# Mutating an antibody Fv against a DUF1778 domain-containing protein

Target, a DUF1778 domain-containing protein from Pseudomonadota: MAEIDVEHMRRCIRAMDFERGTAAQIALWREDLADARANLIIENMAPTANEDEMFAMMLAEGLPPSLMPSIISSLYRPDDSV

Starting Fv, numbered sequentially along each chain: VH: QVQLQESGPGLVKPSETLSLTCTVSGFDISKRSLHWVRQAPGKGLEWLGVILHDGDEYYNTPFTSRLTISVDTSKNQFSLKLSSVTAADTAVYYCARFSYEETNHWGQGTLVTVSS VL: EIVLTQSPDFQSVTPKEKVTITCRASQSVYNNLHWYQQKPDQSPKLLIKHASTLQSGIPSRFSGSGSGTDFTLTINSLEAEDAATYYCQQHVWSIATFGQGTKLEIK

All structures and effects on binding described here are computed, not measured.

## Round 1: VH Asp56→Arg

Q: Before I order VH Asp56→Arg, is it predicted to hurt binding?

A: No, it looks essentially neutral. Asp56 forms a salt bridge with target Arg14, whereas arginine hydrogen-bonds to the backbone of target Arg11. VH Asp54 also loses its bridge, VL Trp93 leaves target His8 and Arg11, and VH Glu102 nears the like-charged target Glu19. The contacts do not explain why this costs so little. The parent sequence, meaning the best design so far, is unchanged.

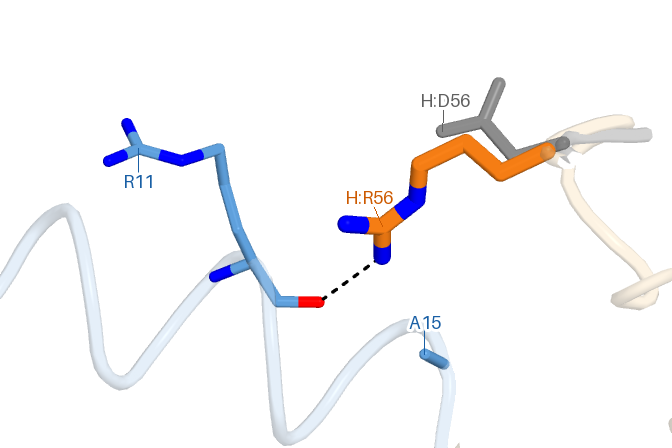
VH Asp56→Arg near target Arg11 and Ala15, with the old binder overlaid on the new pose, the old side chain gray, the new one orange and target residues blue. Only one of the repeated predictions is pictured each time, with dashes for its possible hydrogen bonds; a bond that most other predictions lack is treated as absent in the text.

## Round 2: VL Asn31→Ser

Q: What is the expected binding outcome of VL Asn31→Ser?

A: Probably unchanged binding. Asn31 in CDR-L1 rests against target Ser74, while the shorter serine makes no lasting contact. VL Tyr30 gains packing with target Arg77, and VL Trp93 loses it with target Arg11. Asn31 stays.

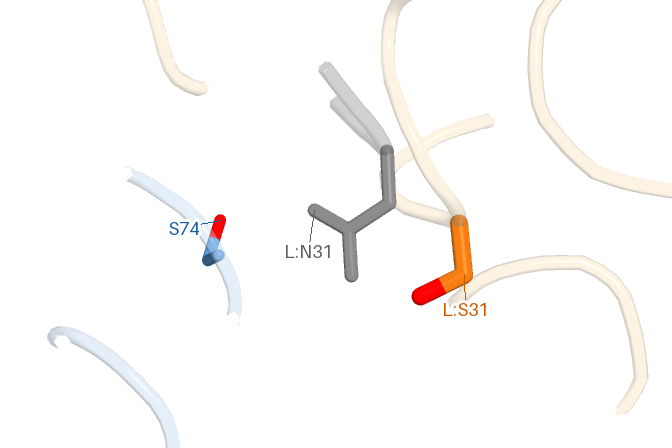
VL Asn31→Ser beside target Ser74.

## Round 3: VH Tyr100→Asn

Q: Imagine the parent sequence with only VH Tyr100→Asn. How would its affinity compare?

A: Predicted affinity is lower. Tyr100 in CDR-H3 lies against target Met16 and Ile71, pairs backbones with Asp17, and hydrogen-bonds to Ser70 and Ile71. The mutant cannot be placed reliably, but a small polar side chain plausibly fails to cover this hydrophobic patch. Tyr100 stays.

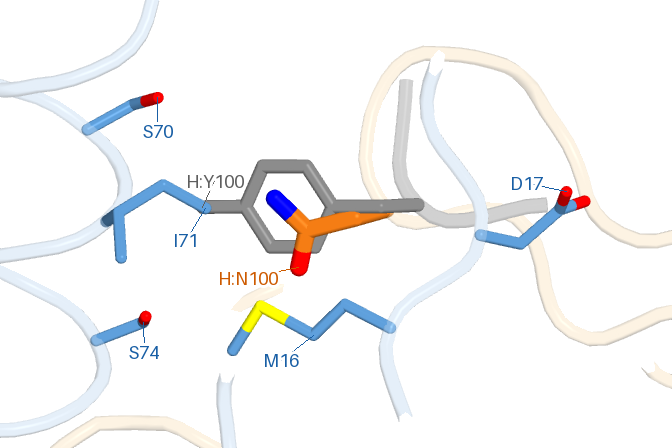
VH Tyr100→Asn with target Met16, Asp17, Ser70 and Ile71.

## Round 4: VH Ser33→Arg

Q: Would you expect VH Ser33→Arg to destabilise the complex?

A: Yes, destabilisation is predicted. Ser33 in CDR-H1 makes a backbone hydrogen bond to target Asp17. Arginine may be too bulky for so close an approach, although the mutant's structure is too uncertain to show this. Ser33 stays.

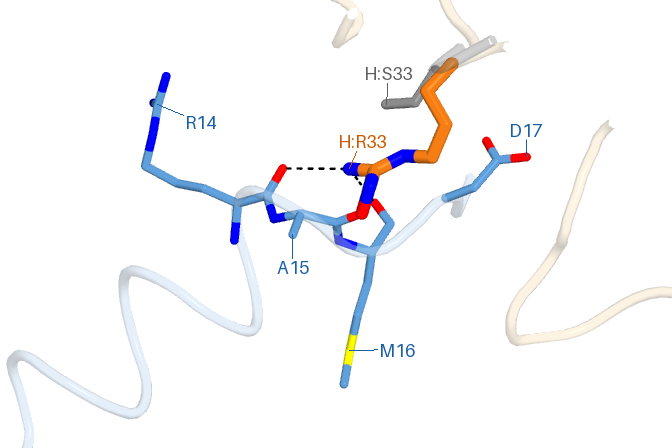
VH Ser33→Arg near target Arg14, Ala15, Met16 and Asp17.

## Round 5: VL Asn32→Asp

Q: Before VL Asn32→Asp goes on the order sheet, should I expect binding to suffer?

A: No, it is predicted to be neutral. The hydrogen bond to the target Ser74 backbone disappears, perhaps because aspartate lacks the amide donor. VL Tyr30 gains packing with target His8, while VH Leu52 leaves target Ala15, and VH His53 and Tyr100 lose hydrogen bonds to the target backbone. Asn32 stays.

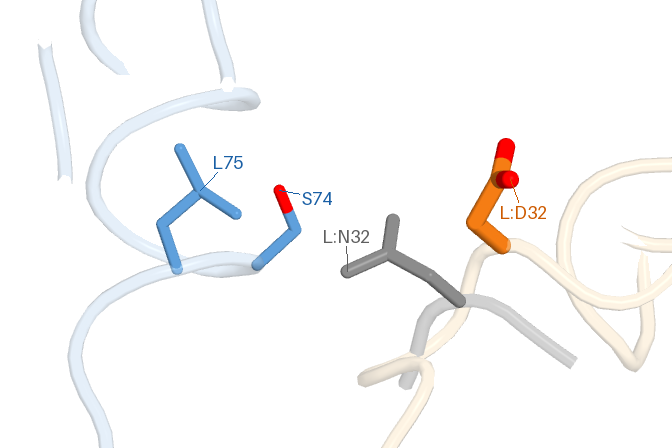
VL Asn32→Asp beside target Ser74 and Leu75.

## Round 6: VL Tyr30→Phe

Q: What is VL Tyr30→Phe expected to do to binding?

A: Probably very little. Tyrosine leans on target Leu75, and phenylalanine also reaches Ser74 and Arg77, suggesting the hydroxyl is dispensable here. VH Arg32 gains contact with target Glu19, while VL Trp93 leaves target Arg11. Tyr30 stays.

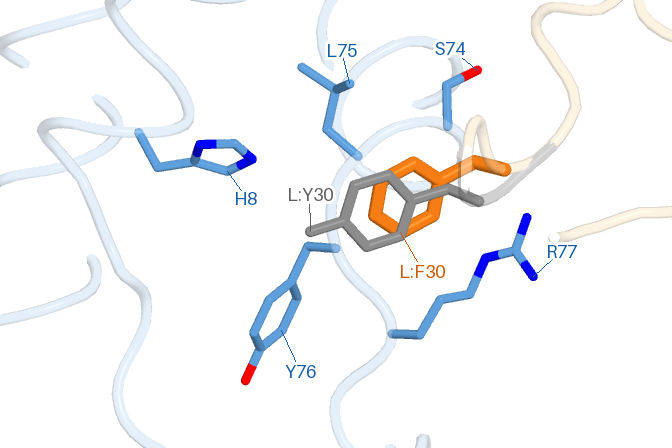
VL Tyr30→Phe with target His8, Ser74, Leu75 and Arg77.

## Round 7: VL Trp93→Glu

Q: If a binder differs from the parent sequence only by VL Trp93→Glu, how does its affinity compare?

A: Predicted affinity is higher. Trp93 in CDR-L3 lies against the target's helical His8 and Arg11. Glutamate keeps the His8 packing, adds a hydrogen bond to it, and forms a salt bridge with Arg11. An acid probably suits this basic surface better than a large ring does.

Elsewhere, VH Tyr58 gains a hydrogen bond to target Arg14 and VH Arg32 meets target Glu19. VH Leu52 leaves target Ala15, and VH His53 loses its bond to the target Arg14 backbone. Glu93 joins the parent sequence.

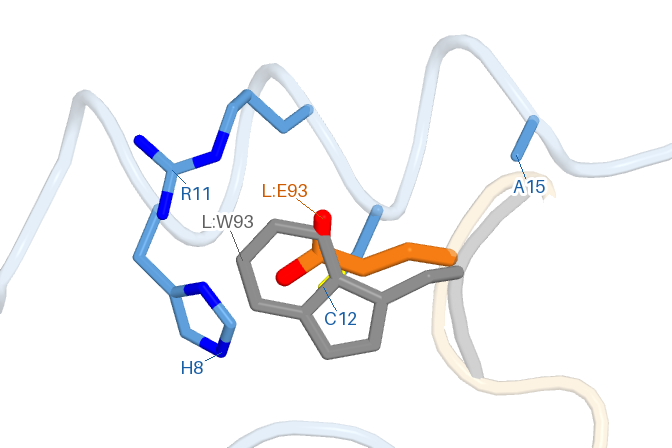
VL Trp93→Glu with target His8, Arg11, Cys12 and Ala15.

## Round 8: VL Asn31→Lys

Q: Is VL Asn31→Lys likely to destabilise the complex?

A: No, modelled stability is about the same. Asparagine packs against target Ser74, which lysine only grazes. As with serine, loosening this contact appears to cost little. Asn31 stays.

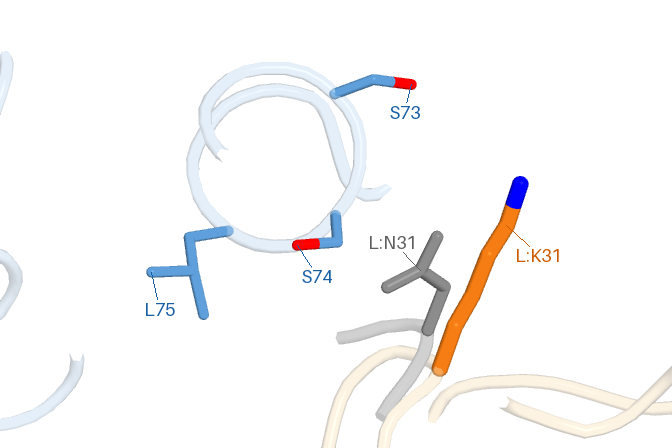
VL Asn31→Lys near target Ser73, Ser74 and Leu75.

## Round 9: VH Tyr100→Phe

Q: Before I order VH Tyr100→Phe, is it predicted to harm binding?

A: No, it looks neutral. Phenylalanine gives up the hydroxyl's hydrogen bonds, but packs against target Met16, Ser70 and Ile71 and keeps the backbone pairing with Asp17. Set beside the asparagine result, this suggests that the ring matters more than its polar tip. Tyr100 stays.

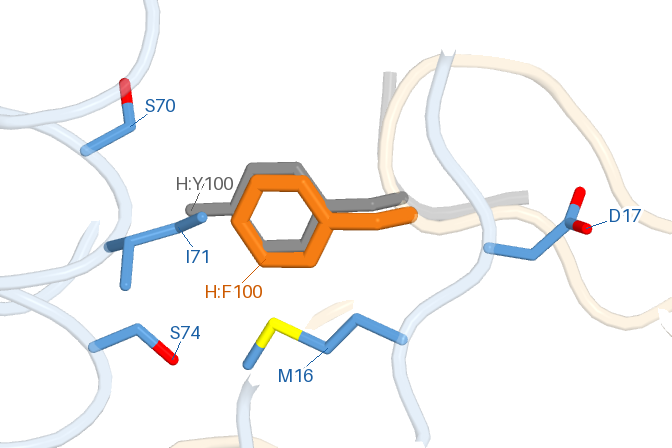
VH Tyr100→Phe with target Met16, Asp17, Ser70 and Ile71.

## Round 10: VH Ser99→Tyr

Q: What binding outcome is expected from VH Ser99→Tyr?

A: Probably no change. Ser99 in CDR-H3 just brushes target Asp17, whereas tyrosine lies against Asp17 and Phe18. Hydrogen bonds from VH Ser33 to target Asp17 and from VL Asn32 to target Ser74 are lost, possibly offsetting the added packing. Ser99 stays.

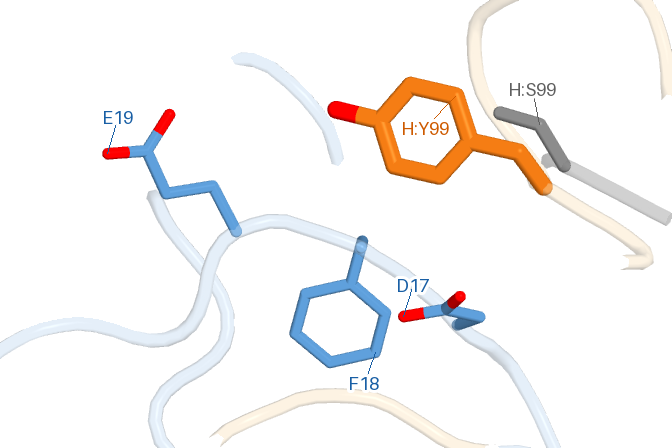
VH Ser99→Tyr near target Asp17, Phe18 and Glu19.

## Round 11: VH Glu57→Thr

Q: Picture the parent sequence with VH Glu57→Thr. How would its affinity compare?

A: Predicted affinity is comparable. Neither residue at this CDR-H2 position engages the target consistently, which probably explains why removing the charge matters little. VL Tyr30 picks up contact with target Ser74. Glu57 stays.

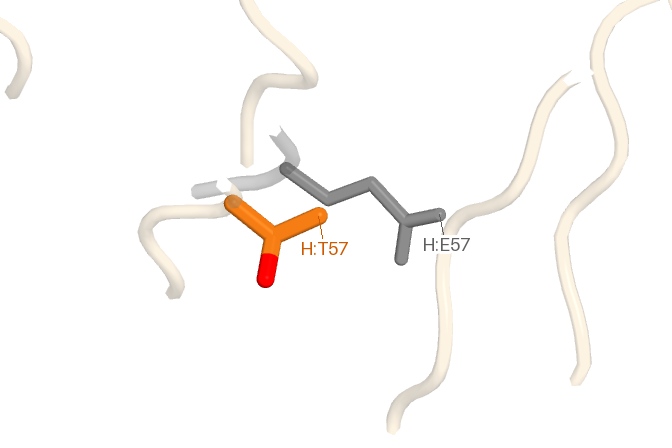
VH Glu57→Thr, with no target residue close enough to draw.

## Round 12: VH Lys31→Leu

Q: Would you expect VH Lys31→Leu to weaken the complex?

A: No, predicted stability holds. Lys31 in CDR-H1 has no lasting target contact, and leucine only skims target Asp17, a poor partner for a hydrophobic group. VH Ser33 loses its backbone bond to that aspartate. Lys31 stays.

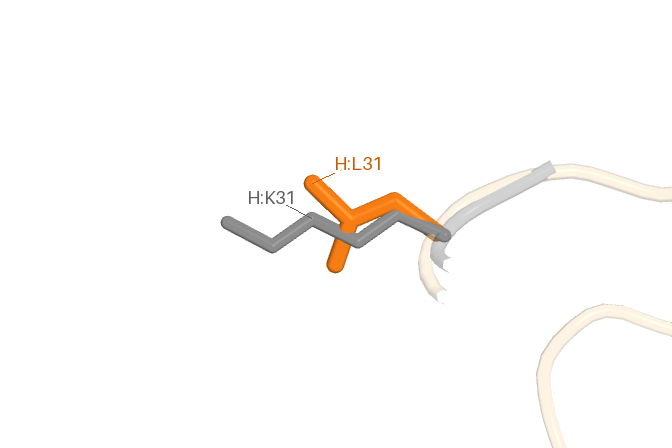
VH Lys31→Leu, with no target residue near enough to show.

## Round 13: VH Ser99→Arg

Q: If I order VH Ser99→Arg, should I expect poorer binding?

A: No, the prediction is neutral. Arginine turns a glancing contact with target Asp17 into packing and a salt bridge. However, VH Arg32 loses packing with target Asp17 and Glu19, and VH Ser33 loses its backbone bond. The new bridge may simply replace existing interactions. Ser99 stays.

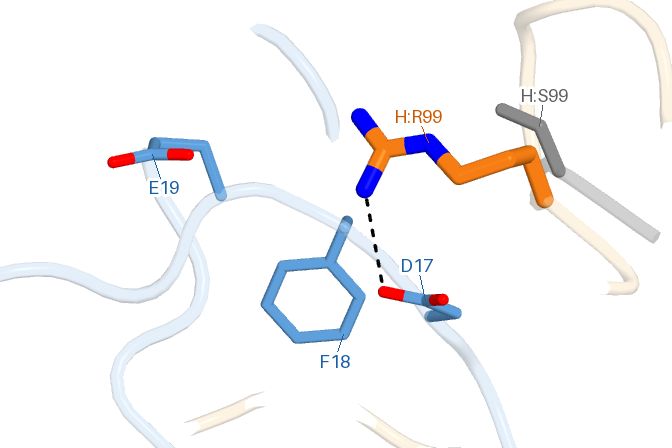
VH Ser99→Arg near target Asp17, Phe18 and Glu19.

## Round 14: VH Asp56→Glu

Q: What is the expected effect of VH Asp56→Glu?

A: Probably unchanged binding. Both acids form a salt bridge from CDR-H2 to target Arg14, whose flexible side chain presumably accommodates the extra length. Asp56 stays.

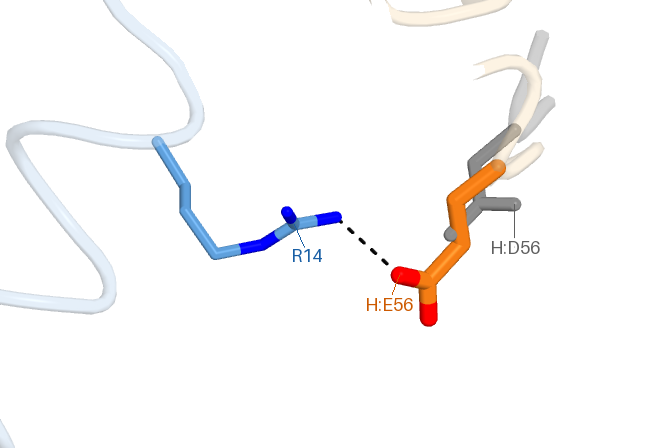
VH Asp56→Glu beside target Arg14.

## Round 15: VH Tyr58→Glu

Q: With VH Tyr58→Glu as the only difference, how would affinity compare with the parent sequence?

A: Computed affinity is roughly unchanged. Tyr58 hydrogen-bonds to target Arg14, while glutamate finds no stable partner despite its complementary charge. VH His53 regains its bond to that arginine's backbone, perhaps compensating. Tyr58 stays.

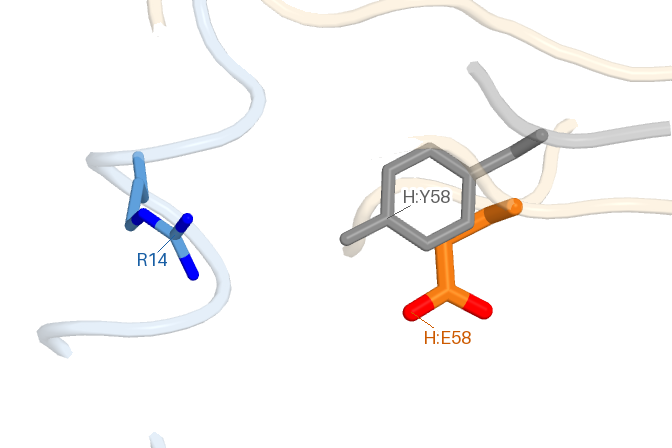
VH Tyr58→Glu near target Arg14.

## Round 16: VH Arg32→His

Q: Would you expect VH Arg32→His to destabilise the complex?

A: No, it is predicted to stabilise it. In the parent sequence, this CDR-H1 arginine lies against the target's loop residues Asp17 and Glu19, forming a salt bridge with Glu19. Histidine gives up Glu19 but packs against Asp17 and hydrogen-bonds to it. A compact polar ring may fit this loop better than a long, flexible cation. The gain comes even though VL Asn31 and Asn32 lose their contacts with target Ser74. His32 is carried forward.

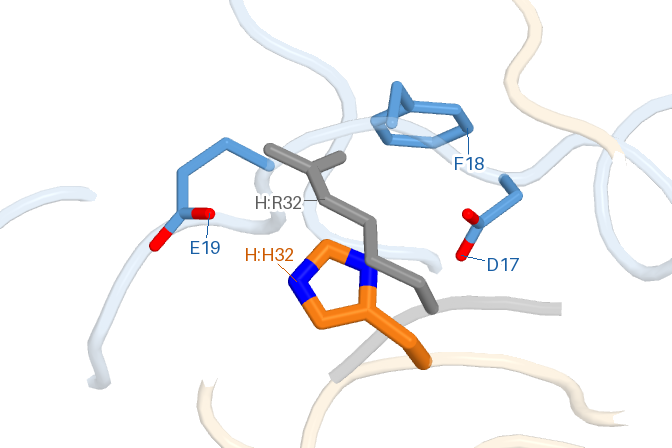
VH Arg32→His with target Asp17, Phe18 and Glu19.

## Round 17: VL Asn32→Met

Q: Before I add VL Asn32→Met to the order, is it predicted to hurt binding?

A: No, it is predicted to help. Asn32 now has no lasting target contact, whereas methionine lightly brushes target Met16, Ser74 and Leu75. VL Asn31 gains a hydrogen bond to target Ser74, and VL Glu93 adds packing with target Arg11. A flexible nonpolar chain may suit this partly hydrophobic spot, though such faint contacts hardly explain the gain alone. Met32 is carried forward.

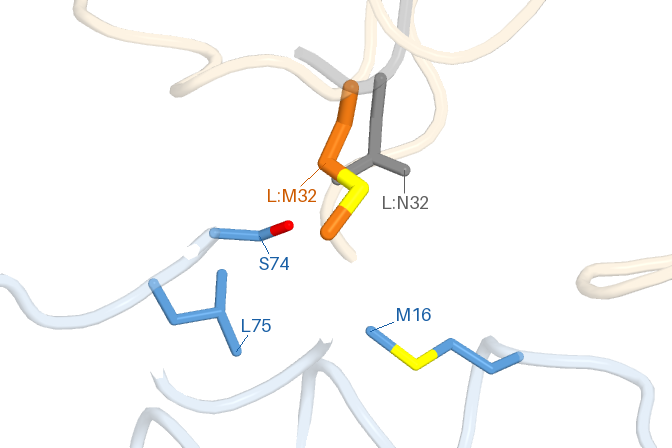
VL Asn32→Met with target Met16, Ser74 and Leu75.

## Round 18: VH Ser99→Thr

Q: What is the expected binding outcome of VH Ser99→Thr?

A: Probably unchanged binding. Threonine, like serine, only grazes target Asp17, so its extra methyl group seems to add little. Ser99 stays.

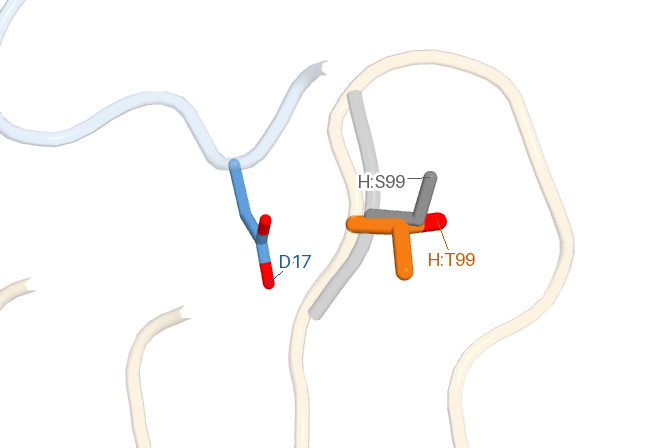
VH Ser99→Thr beside target Asp17.

## VL Trp93→Glu + VH Arg32→His + VL Asn32→Met

The best design carries these three mutations. It is predicted to bind far better than the starting Fv, with moderate confidence in the modelled interface.

Final sequence: VH: QVQLQESGPGLVKPSETLSLTCTVSGFDISKHSLHWVRQAPGKGLEWLGVILHDGDEYYNTPFTSRLTISVDTSKNQFSLKLSSVTAADTAVYYCARFSYEETNHWGQGTLVTVSS VL: EIVLTQSPDFQSVTPKEKVTITCRASQSVYNMLHWYQQKPDQSPKLLIKHASTLQSGIPSRFSGSGSGTDFTLTINSLEAEDAATYYCQQHVESIATFGQGTKLEIK

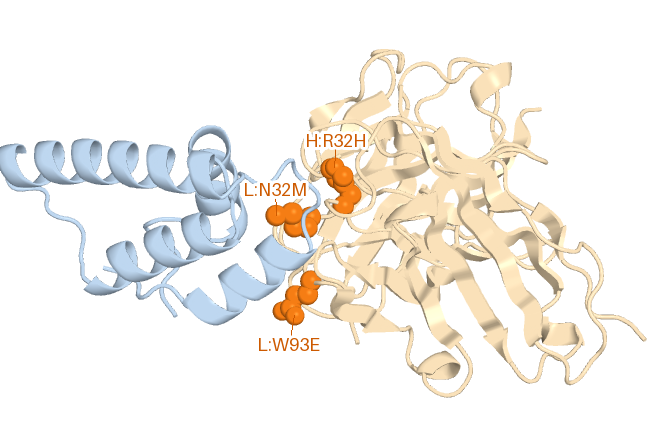
The whole final complex, with the target pale blue, the binder pale orange and side chains that differ from the start as orange spheres.

## What this target wants from a binder

The predictions favor an aromatic ring at VH 100, tyrosine or phenylalanine, over target Met16 and Ile71. They prefer glutamate to tryptophan at VL 93, facing target His8 and Arg11, and histidine to arginine at VH 32, against target Asp17. At VL 32 they favor methionine near target Met16 and Leu75, a benefit tested only with the other two mutations present.

In the final model, VH Asp54 and Asp56 bridge to target Arg14, although the charge at VH 56 appears dispensable. VH Arg97 pairs with target Asp17, VH His53 hydrogen-bonds to target Arg20, and VH Glu101 rests on target Leu67, but no mutation tests these three or Asp54. Either tyrosine or phenylalanine at VL 30 covers target Leu75.

The predictions argue against asparagine at VH 100 and arginine at VH 33, which suggests keeping the former aromatic and the latter small. The mutations tried at VH 31, 57, 58 and 99 and at VL 31 bring no predicted gain, even when they add a salt bridge, so weigh each new contact against those it displaces.